# Side-chain swaps in an antibody Fv against a bacterial Rieske domain-containing protein

Our target was a bacterial Rieske domain-containing protein: MKTLIRENTNVAGHLLKGKWESPLKTVDDLQTDEGSVIRVNGKRAGAYKDKNQNVYMVDTTCRHMGCEVEWNSGDRTWDCPCHGSRYSVTGEVLEGPAKQPLNKVEE

We started from this Fv, numbered sequentially along each chain: VH: EVQLQQSGAELVRPGASVKLSCTASGFSLRFFWIHWVKQRPEQGLEWIGRIFAYKGKSEYDPSFQGKATITADTSSNTAYLELSSLTSEDTAVYYCTRLDLTLPGEKYYWGQGTSVTVSS VL: DIQMTQSPASLSASVGETVTITCRASGNIDDDLAWYQQKQGKSPQLLVYNTNNLADGVPSRFSGSGSGTQYSLKINSLQPEDFGSYYCQHIDYGGRLTFGGGTKLEVK

The structures here were all computed, so take every effect on binding as a prediction rather than a measurement.

## 1. Light G95L

We began with light G95L, and its predicted effect on binding was neutral. Neither glycine nor leucine at this CDR-L3 position made steady contact with the target, so the added bulk apparently had nothing to hold. The starting design remained the current lead.

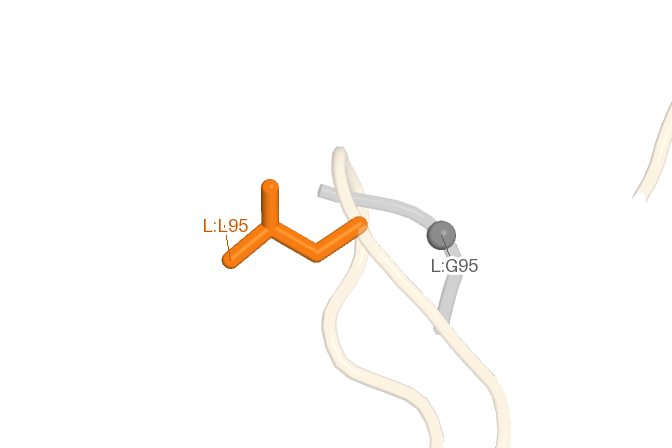
Light G95L, with no target residue near enough to draw; close-ups show old side chains in gray, new ones in orange and target residues in blue. Dashes in these pictures mark polar contacts in a single prediction; the text counts only contacts that most of the models share.

## 2. Heavy G26Y + T102S

Heavy G26Y + T102S was probably a neutral change, the model said. Position 26 in CDR-H1 stayed clear of the target. In CDR-H3, Thr102 had rested against target Lys51; serine kept that contact, hydrogen-bonded to the lysine's backbone and touched target Asp50. Heavy Arg30 also reached target Glu107. The extra contacts brought no evident gain, and we kept neither swap.

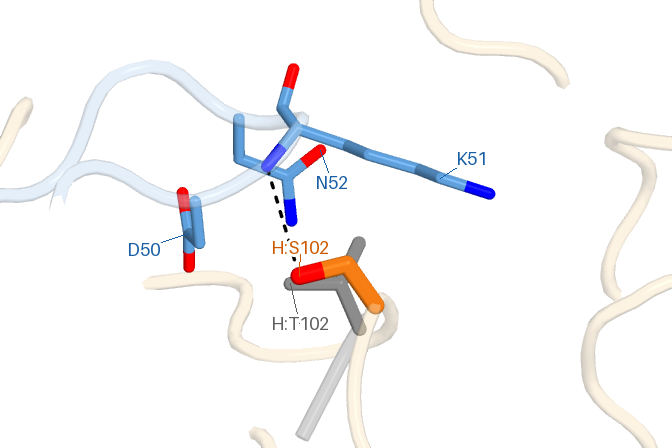
Heavy T102S beside target Asp50, Lys51 and Asn52.

## 3. Heavy L103D

By the model's reckoning, heavy L103D bound more strongly than the current lead. Leu103 in CDR-H3 had packed against target Tyr48, Tyr56 and Val89. Aspartate gave that up for a salt bridge with target Arg76.

Now look at its neighbors. Heavy Thr102 moved onto target Tyr56 and Val89, the backbone of heavy Leu101 hydrogen-bonded to target Asp50, and heavy His35 and Arg50 bonded to target Asn52. The benefit may therefore have come from resettling the loop as much as from pairing charges. This mutant became the current lead.

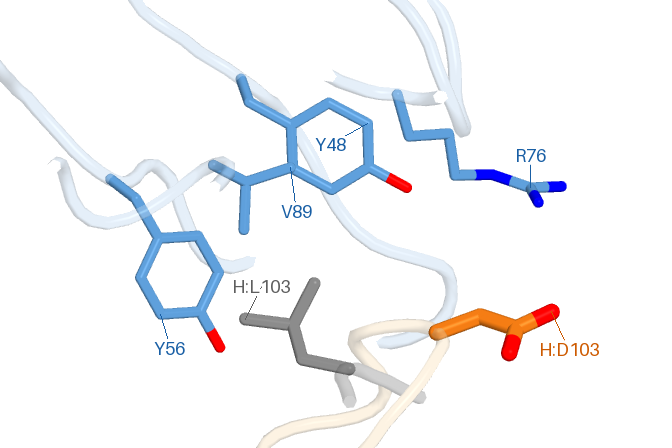
Heavy L103D with target Tyr48, Tyr56, Arg76 and Val89.

## 4. Heavy T102I

Heavy T102I was predicted to leave the antibody better able to bind. The partners were still target Tyr56 and Val89, but isoleucine replaced threonine's hydroxyl with hydrocarbon, which plausibly suited an aromatic ring and a valine better. We carried it forward.

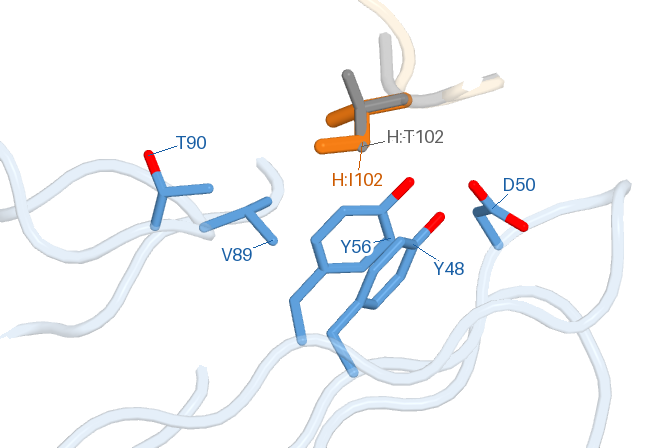
Heavy T102I among target Tyr48, Asp50, Tyr56, Val89 and Thr90.

## 5. Heavy R98K

For heavy R98K, computed binding was weaker than the current lead's. Arg98, at the base of CDR-H3, had only grazed target Tyr56, and lysine made no lasting contact. Heavy Arg50 lost its hydrogen bond to the target Asn52 backbone, while heavy Arg30 gained one to target Asn41. Perhaps arginine braced the loop in a way that charge alone could not. It stayed.

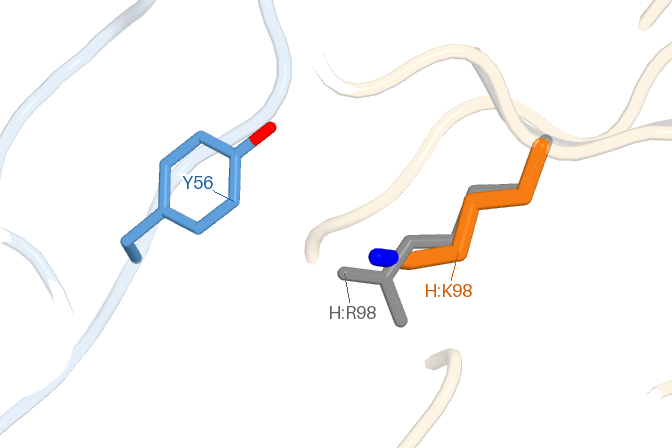
Heavy R98K near target Tyr56.

## 6. Light N50V

Light N50V, placed in the current lead, seemed inconsequential for predicted binding. Polar asparagine and nonpolar valine alike just brushed target Lys51 from CDR-L2, probably too lightly for their chemistry to matter. We left Asn50 in place.

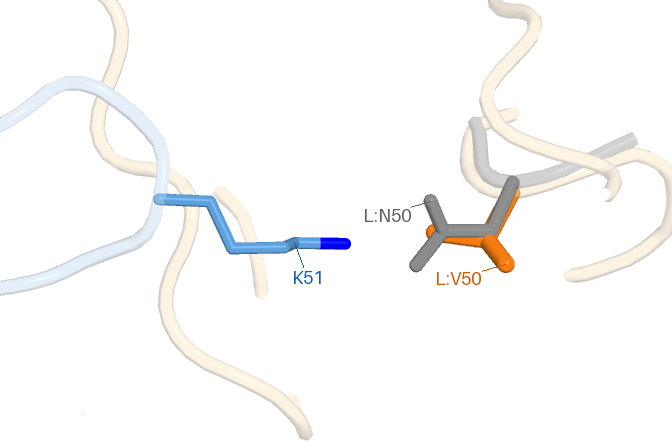
Light N50V near target Lys51.

## 7. Heavy K55W + I102N

The predicted effect of heavy K55W + I102N was highly unfavorable. Lys55 in CDR-H2 had formed a salt bridge with Asp28 on a target helix, and Ile102 had covered target Tyr56 and Val89. One swap removed the charge; the other made a greasy side chain polar. The model could not place this mutant reliably, and we could not divide the blame. Both swaps were dropped.

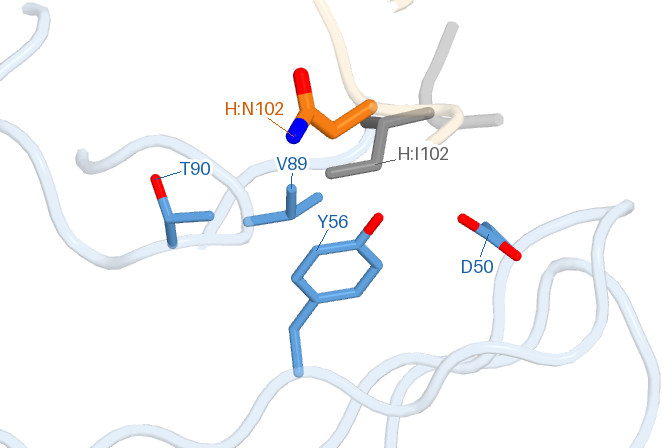
Heavy I102N with target Asp50, Tyr56, Val89 and Thr90.

## 8. Heavy F31Y + light Y93H

Heavy F31Y + light Y93H probably made a better binder, according to the model. In CDR-H1, Tyr31 did what phenylalanine had done, packing on target Val27, Val55 and Met57 and bonding backbone to backbone with Val55. In CDR-L3, His93 lost tyrosine's faint touch on target Gln53. Heavy Trp33 also lost a hydrogen bond to the Gln53 backbone, and heavy Phe52 left Val27.

These contacts did not explain the gain, and neither swap was tested alone. Both entered the current lead.

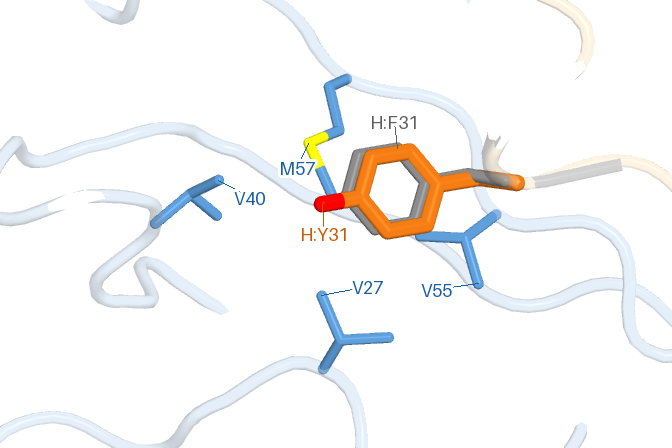
Heavy F31Y with target Val27, Val40, Val55 and Met57.

## 9. Heavy F32S

The model reckoned heavy F32S a far weaker binder than the current lead. Phe32 in CDR-H1 had lain against Asn54 and Tyr56 on a target strand; with serine, no dependable pose emerged. A small polar side chain presumably could not replace the ring's broad surface. We kept phenylalanine.

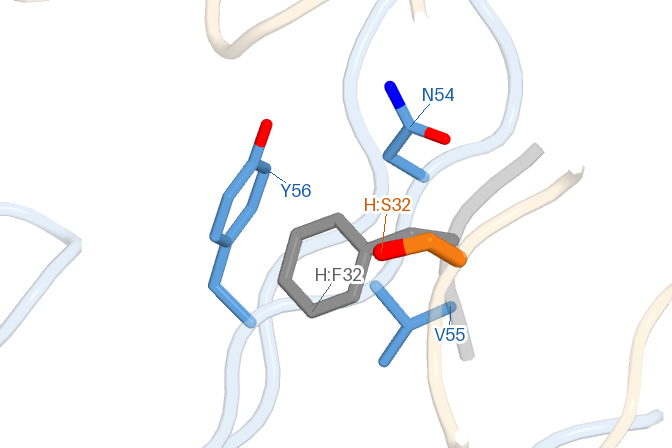
Heavy F32S beside target Asn54, Val55 and Tyr56.

## 10. Heavy W33L + I102T

Heavy W33L + I102T was expected to leave the antibody much less able to bind. Trp33 in CDR-H1 had packed on target Gln53, its backbone bonded to Asn54, while Ile102 covered target Tyr56 and Val89. The mutant's placement was too uncertain to read new contacts. Recall that earlier leads had tolerated Thr102, which cast suspicion on losing tryptophan without proving it. We took neither swap.

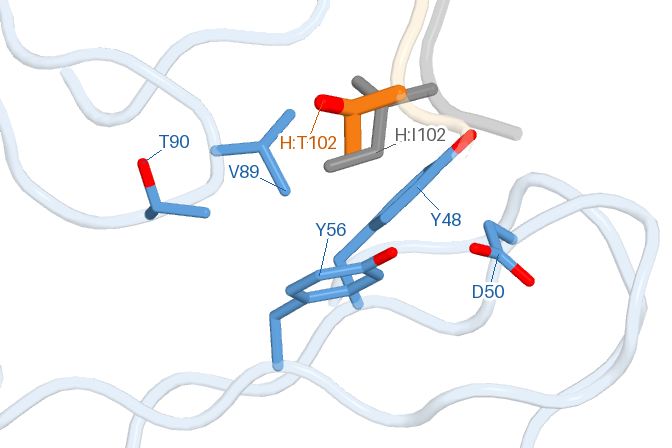
Heavy I102T among target Tyr48, Asp50, Tyr56, Val89 and Thr90.

## 11. Heavy L99F

With heavy L99F, modeled binding was on par with the current lead's. This CDR-H3 residue hydrogen-bonded to target Asn52 and Asn54 through its backbone, and phenylalanine did so just as leucine had. That likely explained the tolerance. Leucine stayed.

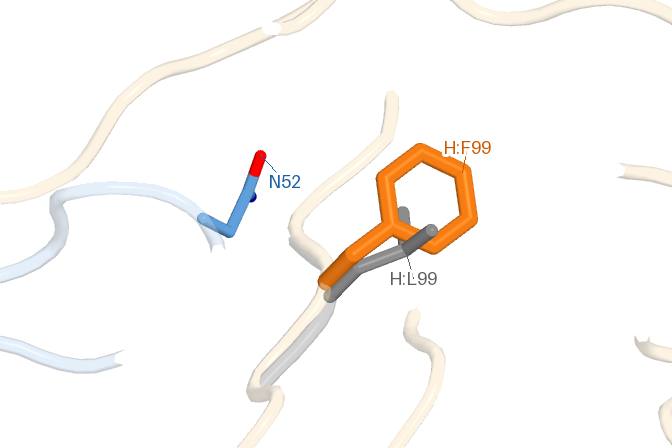
Heavy L99F beside target Asn52.

## 12. Light N50R

Light N50R appeared to make little difference to predicted binding. Arginine, like asparagine and valine, only skimmed target Lys51, so even a like charge carried no obvious cost. Elsewhere, heavy Arg50 gained a hydrogen bond to target Asn52 and heavy Asp103 packed against target Arg76. The current lead stood.

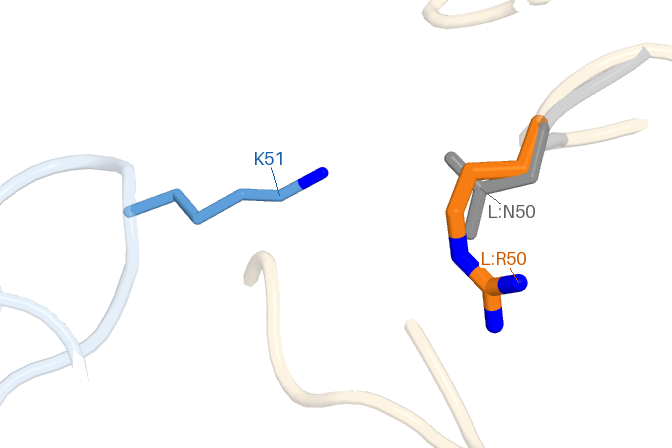
Light N50R near target Lys51.

## 13. Heavy Y54A + D103G

The computed effect of heavy Y54A + D103G was strongly unfavorable. Tyr54 in CDR-H2 had leaned on target Val27, which alanine could not reach. Asp103 was by now holding target Arg76 through a backbone hydrogen bond; glycine scarcely met it, and may also have loosened the loop. Heavy Ile102 picked up target Tyr48, apparently too little compensation. Either swap could have been responsible, and we kept neither.

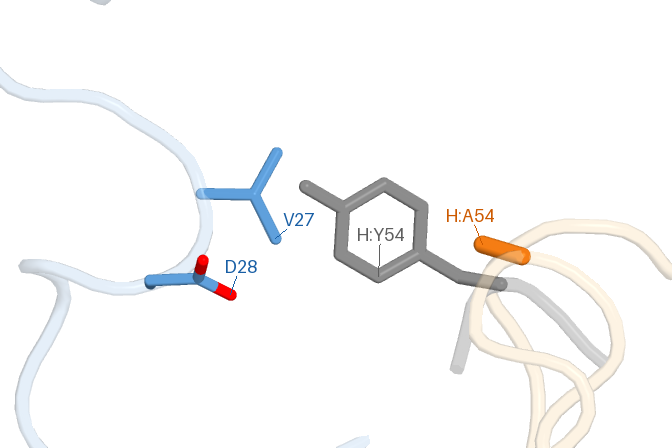
Heavy Y54A with target Val27 and Asp28.

## 14. Heavy W33D

Heavy W33D was probably a much worse binder, by prediction. Aspartate preserved the backbone bond to target Asn54, but touched Asn52 instead of packing on Gln53. New contacts from heavy Tyr54 to target Asp28 and heavy Leu101 to target Asp50 did not rescue it. Together with the leucine mutant, this suggested that the large ring itself mattered. Trp33 stayed.

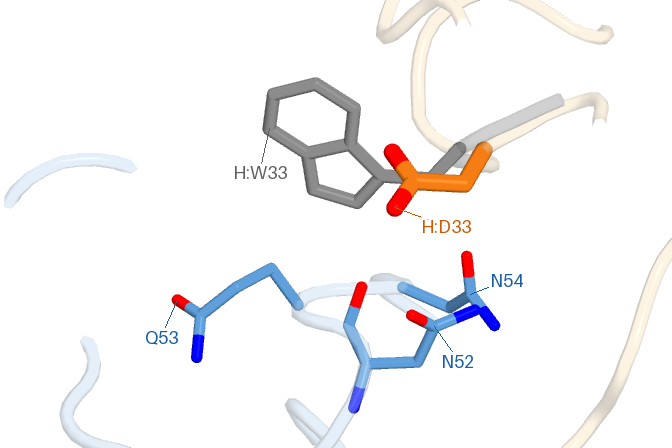
Heavy W33D with target Asn52, Gln53 and Asn54.

## 15. Heavy Y31S + F32L

In the model's view, heavy Y31S + F32L bound far more weakly than the current lead. Ser31 kept its hold on target Val55 and added a hydrogen bond to that backbone, but lost Val27 and Met57. Leu32 still met target Asn54 and Tyr56.

Notice that heavy Trp33 regained its bond to target Gln53, heavy Leu101 packed on target Asp50, and heavy Asp100 no longer sat close to that like charge. Losing two rings seemingly outweighed all this, though their shares were unknown. We discarded the pair.

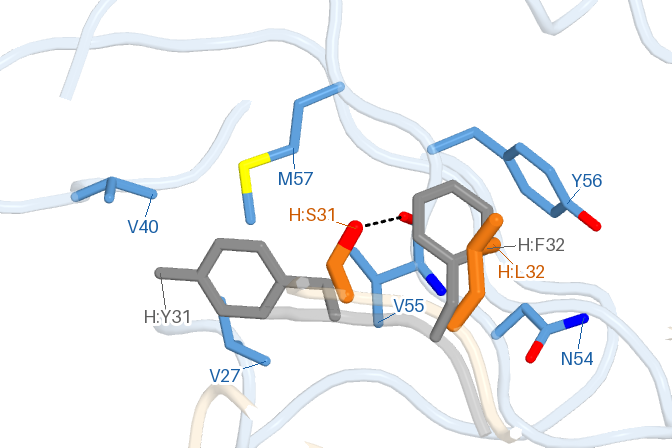
Heavy Y31S + F32L with target Val27, Asn54, Val55, Tyr56 and Met57.

## 16. Heavy L101H

Heavy L101H was predicted to improve the antibody's ability to bind. Like leucine, histidine in CDR-H3 bonded through its backbone to target Asp50 and packed on Lys51 and Asn52, but it also packed against Asp50. A polar ring plausibly suited these polar residues better. The gain came despite losing the heavy Asp103 bond to target Arg76 and a salt bridge from light Asp32 to target Lys51. We kept it.

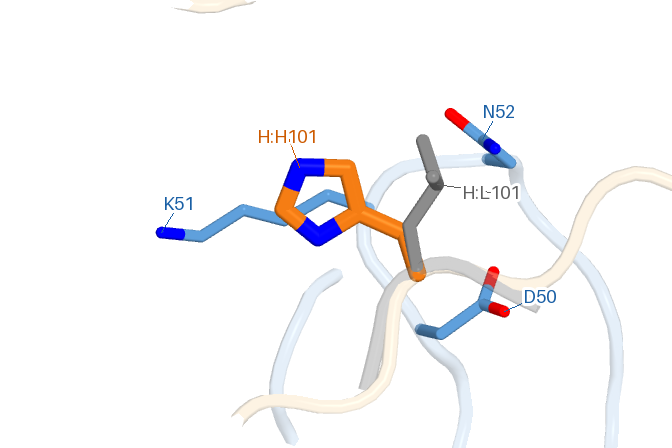
Heavy L101H with target Asp50, Lys51 and Asn52.

## What this target wanted

The best design carried heavy F31Y + L101H + T102I + L103D and light Y93H. It was predicted to bind far better than the start, with a confidently modeled interface.

Its sequences were: VH: EVQLQQSGAELVRPGASVKLSCTASGFSLRYFWIHWVKQRPEQGLEWIGRIFAYKGKSEYDPSFQGKATITADTSSNTAYLELSSLTSEDTAVYYCTRLDHIDPGEKYYWGQGTSVTVSS VL: DIQMTQSPASLSASVGETVTITCRASGNIDDDLAWYQQKQGKSPQLLVYNTNNLADGVPSRFSGSGSGTQYSLKINSLQPEDFGSYYCQHIDHGGRLTFGGGTKLEVK

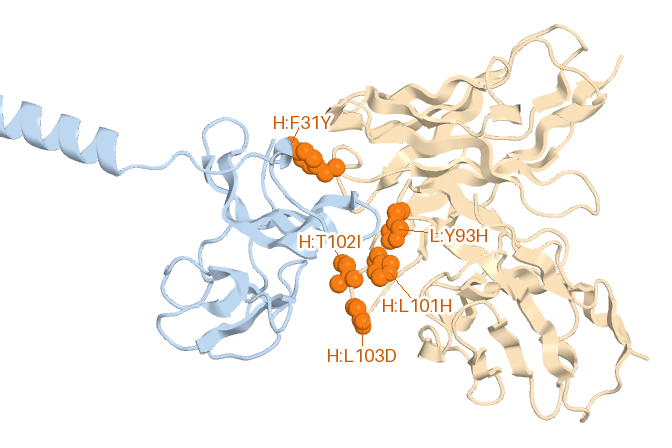
The final complex, with the target pale blue, the binder pale orange and side chains that differ from the start as orange spheres.

So what did the predictions favor? Above all, aromatic rings in CDR-H1: heavy Tyr31 over target Val27, Val55 and Met57, heavy Phe32 against Asn54 and Tyr56, and heavy Trp33 on Gln53. In CDR-H3, they favored a polar ring at heavy 101 beside target Asp50 to Asn52, and a hydrophobic side chain at heavy 102 over target Tyr56 and Val89. Aspartate beat leucine at heavy 103, although its contact with target Arg76 did not last.

Heavy Tyr54 on target Val27 and heavy Lys55 paired with target Asp28 looked worth keeping, though neither was changed alone. Heavy 99 and light 50 and 95 tolerated the swaps tried but offered no gain. The predictions argued against replacing heavy Arg98, even with lysine, and most strongly against trading the CDR-H1 rings for smaller side chains, even when new contacts appeared in return.